# Interface edits in a minibinder against a Moorena helix-turn-helix protein

The target was a helix-turn-helix domain-containing protein from Moorena.

Target sequence: MERLEQLGQQREPKQENSYPYPITEREQILIRLYSYYQLGMTPQRFYQKWDVTQKDIALICSCSAHTVNGWFNTTRRCYPPTAAHLRHLAIMDFLLEDFETIPRELLDRLCLKEDRMVN

Starting binder sequence: GRPITVSDLTDEEVLDVLIATLLVKAALRENLPDRFISRQGDLTLVFIRDPPPDPDLNPWTVHIERDGVRLIAHITLDKNGKISLALERQ

Co-folded model of the target and the binder:
Amino acid sequence: MERLEQLGQQREPKQENSYPYPITEREQILIRLYSYYQLGMTPQRFYQKWDVTQKDIALICSCSAHTVNGWFNTTRRCYPPTAAHLRHLAIMDFLLEDFETIPRELLDRLCLKEDRMVN
Amino acid sequence: GRPITVSDLTDEEVLDVLIATLLVKAALRENLPDRFISRQGDLTLVFIRDPPPDPDLNPWTVHIERDGVRLIAHITLDKNGKISLALERQ
């Protein structure tokens, strides 16, 4: 137990300066960011956070209500949300929470001035 | 590049720019590195944190590419989280 930092630092430095060129520290950071910083929010988190229906989630995700029902049904097998579905929910979560920080001209173009989505 | 305004953007490009602003806010909140890449389907975003002209500002340059079409978004957050935006085409 006393070597937990050493486990996180095994093979230090991870910079392999041999004749095969190891990826640089910056490239390692980029790989991690690409792999882990995908914009997305689960339907379960979105449904729990906002007072919305499954039909609203279907509209946000541009899919059928049947598809969304499958994401919440514990007894039915279904395909999970795609990366695009998760992205749409994350964007809507941001807009519902923080739209006033967005430049007005950008917000106006998103068609969010339709009254049902503004505020 | 050529300076443009939001009115010059297609509807798809408007969403691309919104995604860029979201990720800049996330990068600051999560203390991400000053340079990173995000791929969102056929969209590629390259984020570069610029030297701030003022310690209260957080300027970023974001290169936005979809299907060979390239935009640059200059996204600055102030200390209150307000976003200012300047756009150019390559």
């Amino acid at each position: 137990m006393e070597r937990l930092e050493q486990l996180g630092q095994q093979r230090e430095p991870k910079q392999e300066n041999s004749y095969p060129y190891p990826i640089t520290e910056r490239e390692q950071i980029l790989i991690r960011l690409y792999s882990y910083y995908q914009l997305g929010m689960t339907p379960q988190r979105f449904y729990q956070k906002w007072d919305v229906t499954q039909k609203d989630i279907a509209l946000i995700c541009s899919c059928s209500a049947h598809t969304v029902n499958g994401w919440f049904n514990t007894t039915r097998r279904c395909y999970p949300p795609t990366a695009a579905h998760l992205r749409h929910l994350a964007i809507m979560d941001f807009l519902l929470e923080d739209f006033e920080t967005i430049p007005r001209e950008l917000l106006d173009r998103l068609c969010l001035k339709e009254d049902r989505m503004v505020n | 590049g050529r300076p443009i305004t939001v009115s010059d953007l297609t509807d798809e490009e408007v969403l691309d720019v919104l995604i860029a602003t979201l990720l800049v806010k996330a990068a600051l909140r999560e203390n991400l590195p000053d340079r990173f890449i995000s791929r969102q389907g056929d969209l590629t975003l390259v984020f570069i944190r610029d030297p701030p002209p003022d310690p209260d500002l957080n300027p970023w340059t974001v290169h936005i590419e979809r299907d060979g079409v390239r935009l640059i978004a200059h996204i600055t957050l102030d200390k209150n989280g307000k976003i200012s935006l300047a756009l150019e085409r390559q």

All structures and effects on binding described here came from computation, not experiment.

## Round 1: V6A + D11A

V6A + D11A was predicted to be highly damaging to the starting design. Binder loop residue V6 had rested against target E105 and L106, with a backbone hydrogen bond to target R109, while D11 in helix 1 formed a salt bridge with the same arginine. The alanines removed both nonpolar surface and a complementary charge, and the variant could not be placed reliably on the target. Either loss may have been responsible.

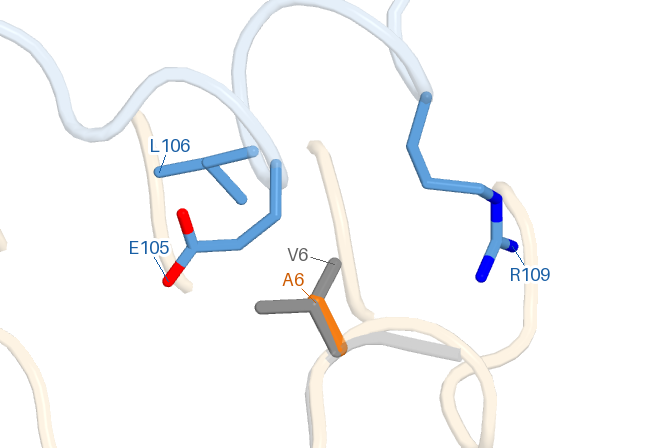
V6A overlaid on the earlier pose, with the old side chain gray, the new one orange and target E105, L106 and R109 blue. Only one of the repeated predictions is pictured each time, with dashes for its possible hydrogen bonds; the text follows the consensus of the predictions, so the two can differ.

## Round 2: S7L + F36L

S7L + F36L was expected to reduce affinity. Binder loop residue S7 had only grazed target R109, whereas F36 in strand 1 lay against target L33. Losing that aromatic ring was a plausible cause, but the variant's binding geometry was uncertain and the edits were not tested separately.

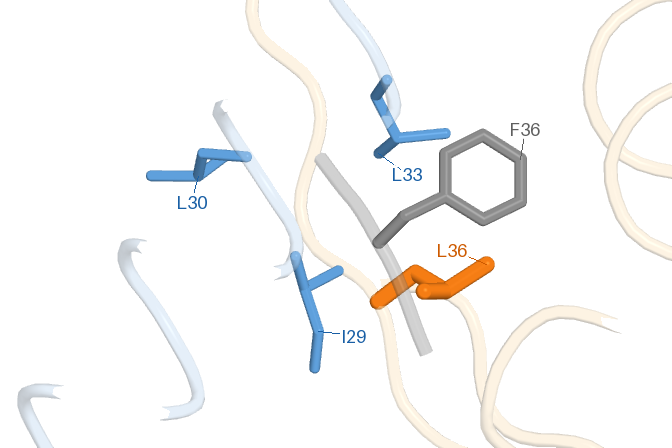
F36L with target I29, L30 and L33.

## Round 3: V14N

With V14N, the modelled interaction became much weaker. V14, in binder helix 1, had nestled among target L106, R109 and L110, and no dependable arrangement emerged for the variant. Burying an amide is costly unless it finds hydrogen-bond partners, so asparagine probably suited this leucine-lined site poorly.

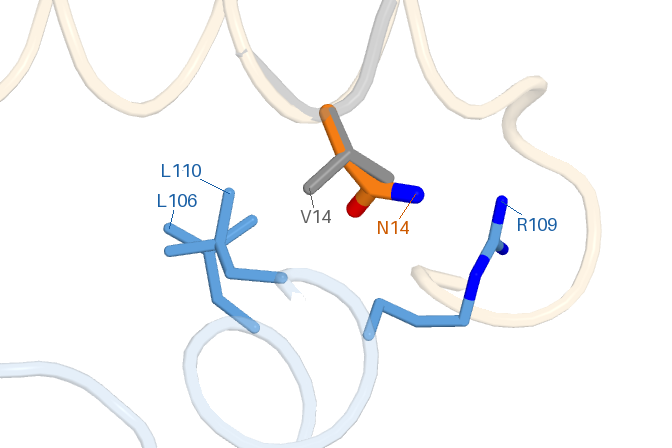
V14N superimposed on the earlier pose, with target L106, R109 and L110.

## Round 4: P33T + R39V

P33T + R39V was predicted to be tolerated, without benefit, and the starting design remained the running best. Binder loop residue P33 had touched target I29, and R39 in strand 1 had made a backbone hydrogen bond to target Q38. Neither replacement kept a persistent contact, suggesting that those interactions contributed little.

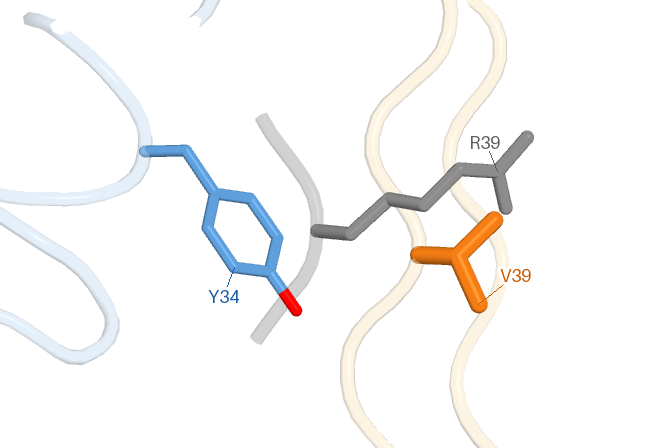
R39V with target Y34.

## Round 5: T21M + A26I

T21M + A26I was expected to enhance affinity greatly and became the running best. Neither position in binder helix 1 had engaged the target consistently. M21 now reached target F94, P103 and L106, and I26 met target Y36. Binder E30 also gained contact with that tyrosine and a backbone hydrogen bond to target R32, although binder V14 and V17 lost contact with target L110 and L106, respectively.

The larger nonpolar side chains probably covered hydrophobic surface that threonine and alanine had left open, with flexible methionine adapting to an uneven patch. The benefit could not be divided between the two edits.

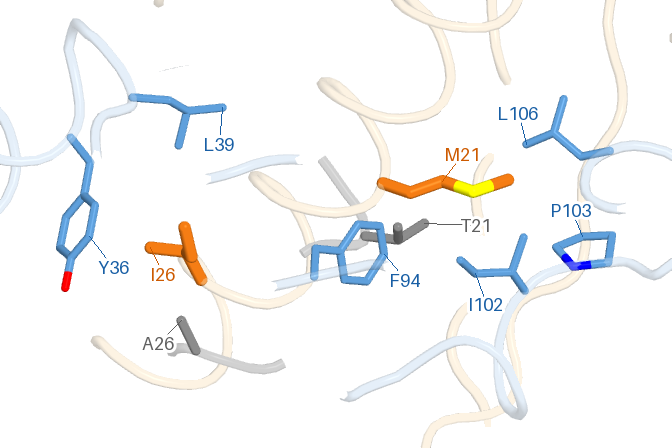
T21M + A26I with target Y36, L39, F94, I102, P103 and L106.

## Round 6: V14L

V14L was predicted to destabilize the complex and was dropped. Leucine kept valine's contacts with target L106 and R109 and added target L110, but binder L18, a helical turn away, lost target L95 and I102. The bulkier side chain may have disturbed its neighbour's fit. Together with V14N, this suggested that position 14 preferred a compact nonpolar residue.

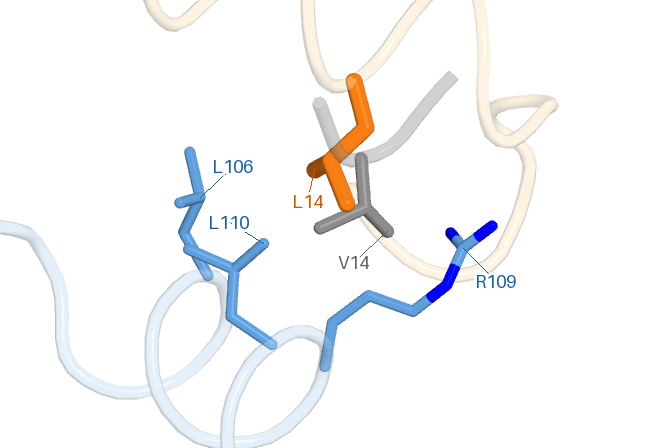
V14L with target L106, R109 and L110.

## Round 7: I19F + Q40T

I19F + Q40T left the modelled interaction essentially unchanged and was not retained. In binder helix 1, F19 kept the contact with target I91 but exchanged target L39 for R87. In strand 1, Q40 had hydrogen-bonded to the backbone of target Y37 and L39, whereas the shorter T40 bonded to target R87. Gains and losses apparently balanced.

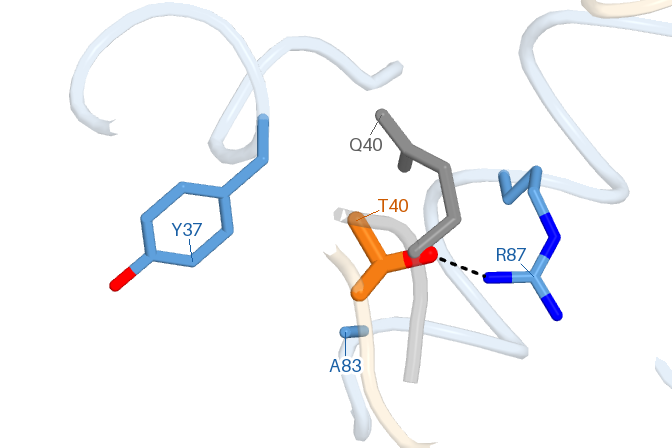
Q40T with target Y37, A83 and R87, the old binder overlaid on the new pose.

## Round 8: L32F

L32F was expected neither to help nor to hurt, so the running best stood. Binder loop residue L32 had leaned on target R32 and L33, while phenylalanine found no lasting partner. Elsewhere, binder V14 regained target L110. The loop contacts therefore seemed dispensable or easily offset.

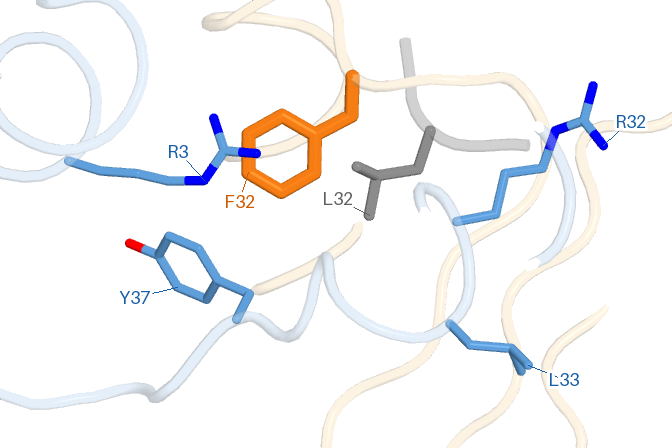
L32F with target R3, R32, L33 and Y37.

## Round 9: L22A

L22A was predicted to be advantageous and was carried forward. Despite its size, alanine kept this helix 1 position in contact with target L39 and F94. Binder V17 regained target L106, and binder L32 and F36 met target Y37, while contacts with target R32 were lost. Leucine may have crowded a closely fitting part of the interface, where a methyl group let the helix settle more comfortably.

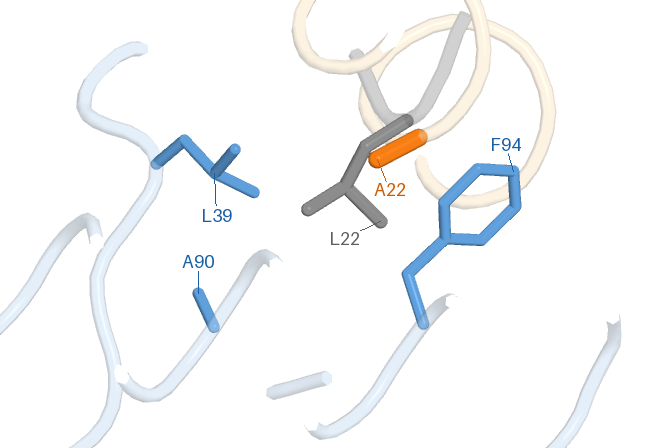
L22A with target L39, A90 and F94.

## Round 10: A22I + E30H

A22I + E30H, both in binder helix 1, was expected to hurt binding relative to the new running best. I22 added a contact with target I91, and H30 hydrogen-bonded to target Y36, whereas E30 had touched target R3. However, binder M21 lost its packing against target F94, as did binder K25 against target D98. This fitted renewed crowding at position 22, although the histidine could also have contributed.

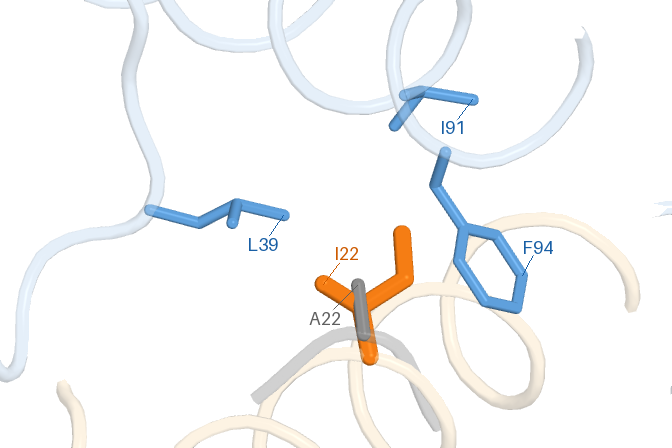
A22I with target L39, I91 and F94.

## Round 11: L9P + L85Q

L9P + L85Q was predicted to destabilize the complex severely. Binder L9 had made a backbone hydrogen bond to target R109, and L85 in strand 5 had only brushed target P103. The variant had no well-defined placement. Proline may have distorted the loop holding the arginine, or polar glutamine may have upset the binder's own packing.

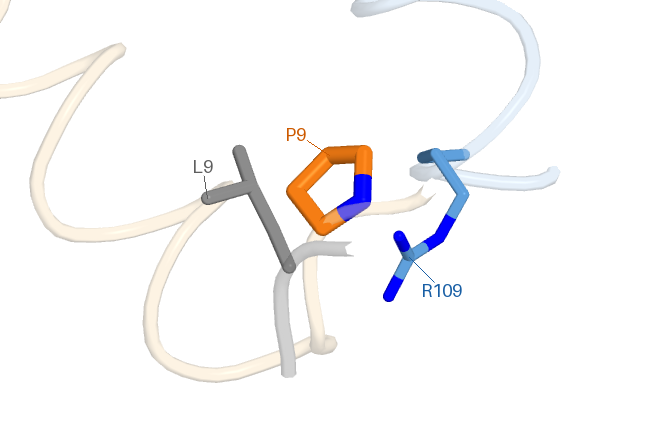
L9P overlaid on the earlier pose, with target R109.

## Round 12: V14A + I83A

The modelled interaction got weaker with V14A + I83A. In binder helix 1, A14 retained target L110 but no longer reached target L106 or R109. In strand 5, A83 kept the backbone hydrogen bond with target T101 and the contact with target P103, but stopped packing against the threonine. Both truncations removed nonpolar contact, and either could explain the decline.

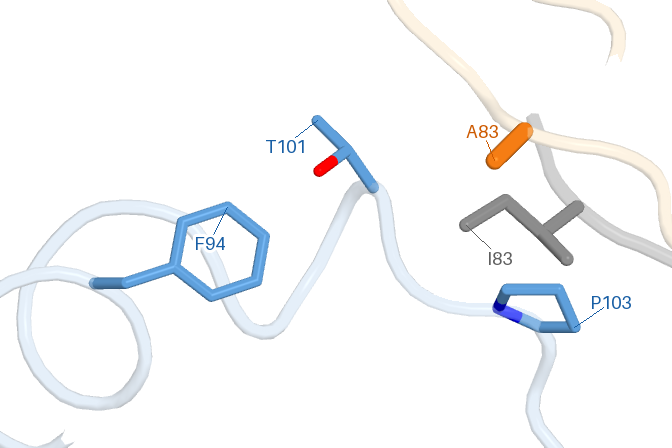
I83A with target F94, T101 and P103.

## Round 13: S7W + L77V

S7W + L77V was predicted to stabilize the complex, and both edits entered the running best. Where serine had scarcely reached target R109, binder loop residue W7 lay against target E105, D108 and R109 and hydrogen-bonded to the glutamate. An indole ring can cover the aliphatic portions of charged side chains while donating a hydrogen bond. Binder V6 also gained packing against target R109, and binder I26 against target L4.

Position 77, in strand 4, had no consistent target contact before or after. Tryptophan was thus the likelier contributor, but its effect was not isolated.

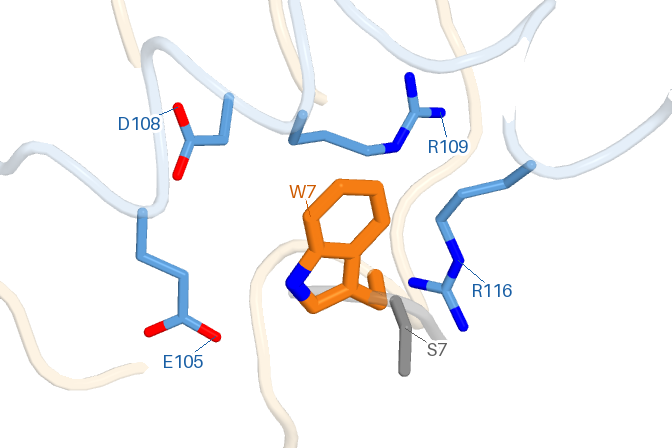
S7W with target E105, D108, R109 and R116.

## Round 14: A22L + K25T

A22L + K25T was expected to reduce affinity. Binder L22 touched target L39 and F94, as alanine had. Further along helix 1, K25 had formed a salt bridge with target D98 and a hydrogen bond to target T101; the short, uncharged threonine lost both and only skimmed target F94. Crowding at position 22, the missing polar interactions, or both may have been responsible.

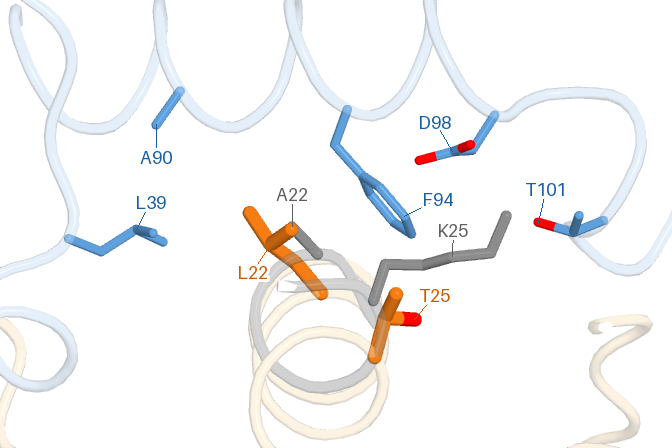
A22L + K25T with target L39, A90, F94, D98 and T101.

## Round 15: L9Y

L9Y was predicted to be damaging. The binder loop kept its backbone hydrogen bond to target R109, and tyrosine added no contact. Much further along the chain, binder I26 and E30 lost target L4. The local contacts did not explain the result.

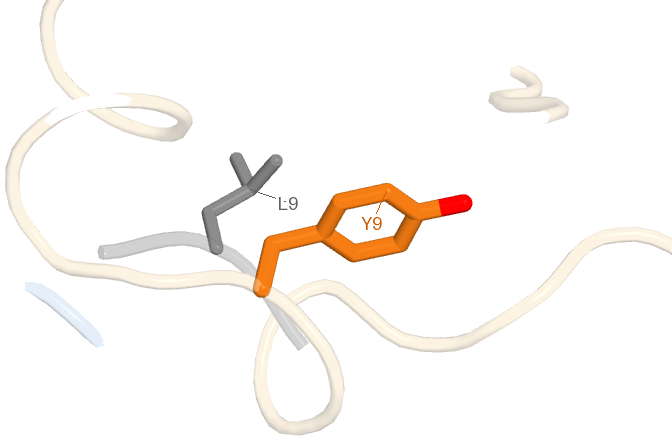
L9Y, with no target residue near enough to be drawn.

## Round 16: W7Y + L23Y

W7Y + L23Y made the modelled interaction far weaker. Binder Y7 still touched target E105 and R109, but lacked tryptophan's hydrogen bond and its contact with target D108. In helix 1, L23 had touched only target L39, while Y23 also reached target Y36 and Y37 and hydrogen-bonded to their backbone. Meanwhile, binder A22 lost target L39, and binder I26 and E30 lost target L4. Poorer coverage at position 7 or displacement of the helix by Y23 may have outweighed the new bonds.

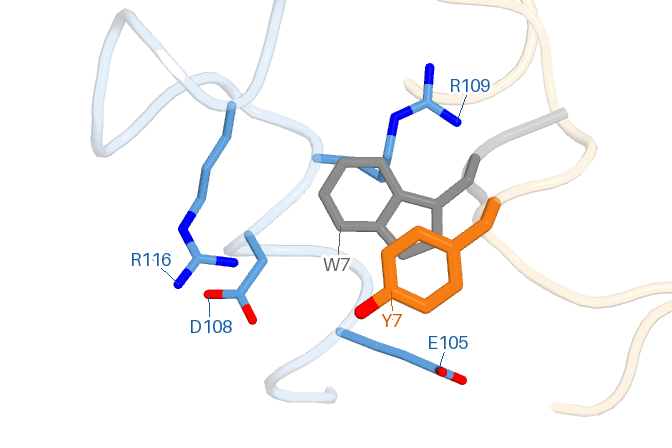
W7Y with target E105, D108, R109 and R116.

## Round 17: A22L

A22L alone was expected to hurt binding, and alanine was kept. Leucine again contacted target L39 and F94. Binder Q40 gained a hydrogen bond to the backbone of target Y37, but binder I26 and E30 parted from target L4. This mirrored round 9 and supported a preference for a small residue here. It also meant that round 14 had not established a separate cost for K25T.

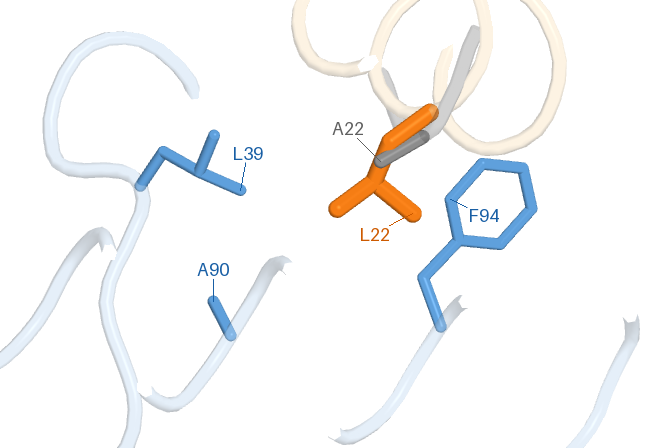
A22L with target L39, A90 and F94.

## Round 18: M21V + L23I

M21V + L23I was predicted to be strongly damaging. Binder V21 retained target F94 but fell short of target P103 and L106, while I23 kept target L39 and added target Y37. Nearby, binder L18 lost target L106 and L110, and binder A22 lost target L39. Losing methionine's reach was a plausible cause, although both edits also introduced β-branched residues, which are less favorable in a helix.

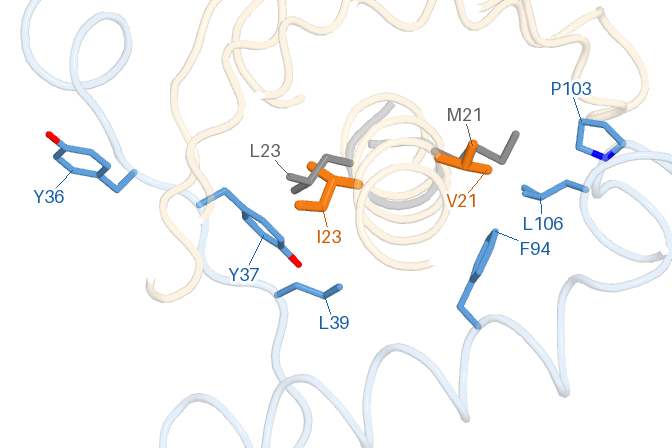
M21V + L23I with target Y36, Y37, L39, F94, P103 and L106.

## Final design: S7W + T21M + L22A + A26I + L77V

The round 13 variant ranked highest overall. It combined the edits from rounds 5, 9 and 13 and was predicted to bind far better than the starting design, with a confidently modelled interface.

Final binder sequence: GRPITVWDLTDEEVLDVLIAMALVKIALRENLPDRFISRQGDLTLVFIRDPPPDPDLNPWTVHIERDGVRLIAHITVDKNGKISLALERQ

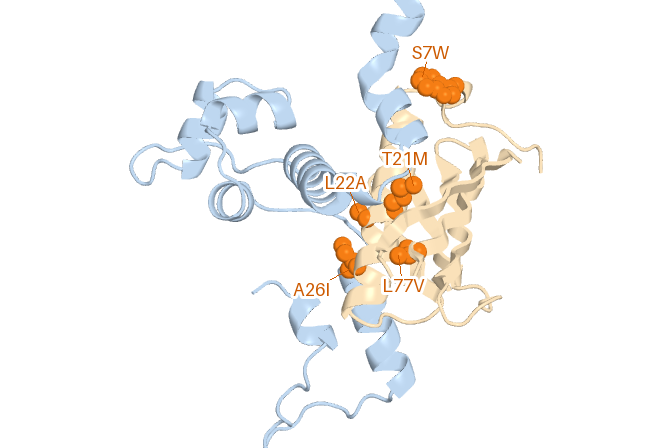
The final complex, with the target pale blue, the binder pale orange and side chains that differ from the start as orange spheres.

## What the predictions favored

The predictions favored a binder helix presenting nonpolar side chains to target L39, I91, F94, L95, P103, L106 and L110. Around binder L18 and I19, the best combination had compact valine at 14, long, flexible methionine at 21, small alanine at 22, leucine at 23 and isoleucine at 26. The preferences at 14 and 22 were supported by single edits, whereas those at 21, 23 and 26 rested on paired ones.

Polar interactions bordered this patch. Target R109 was held by the backbone of binder V6 and L9, the negative charge of D11 and the broad ring of W7, which also hydrogen-bonded to target E105. Binder K25 offered a positive charge to target D98, and binder I83 combined nonpolar packing with a backbone hydrogen bond to target T101. Binder positions 19, 32, 33, 39 and 40 tolerated the substitutions tried.

The predictions argued against asparagine or leucine at binder position 14, added bulk at 22 and tyrosine at 9. Paired edits also cautioned against shortening M21, replacing W7, putting proline at 9, or trimming V6, D11, V14 or I83 to alanine. Larger side chains appeared most useful where they reached uncovered target surface, and costly where the binder already fitted closely.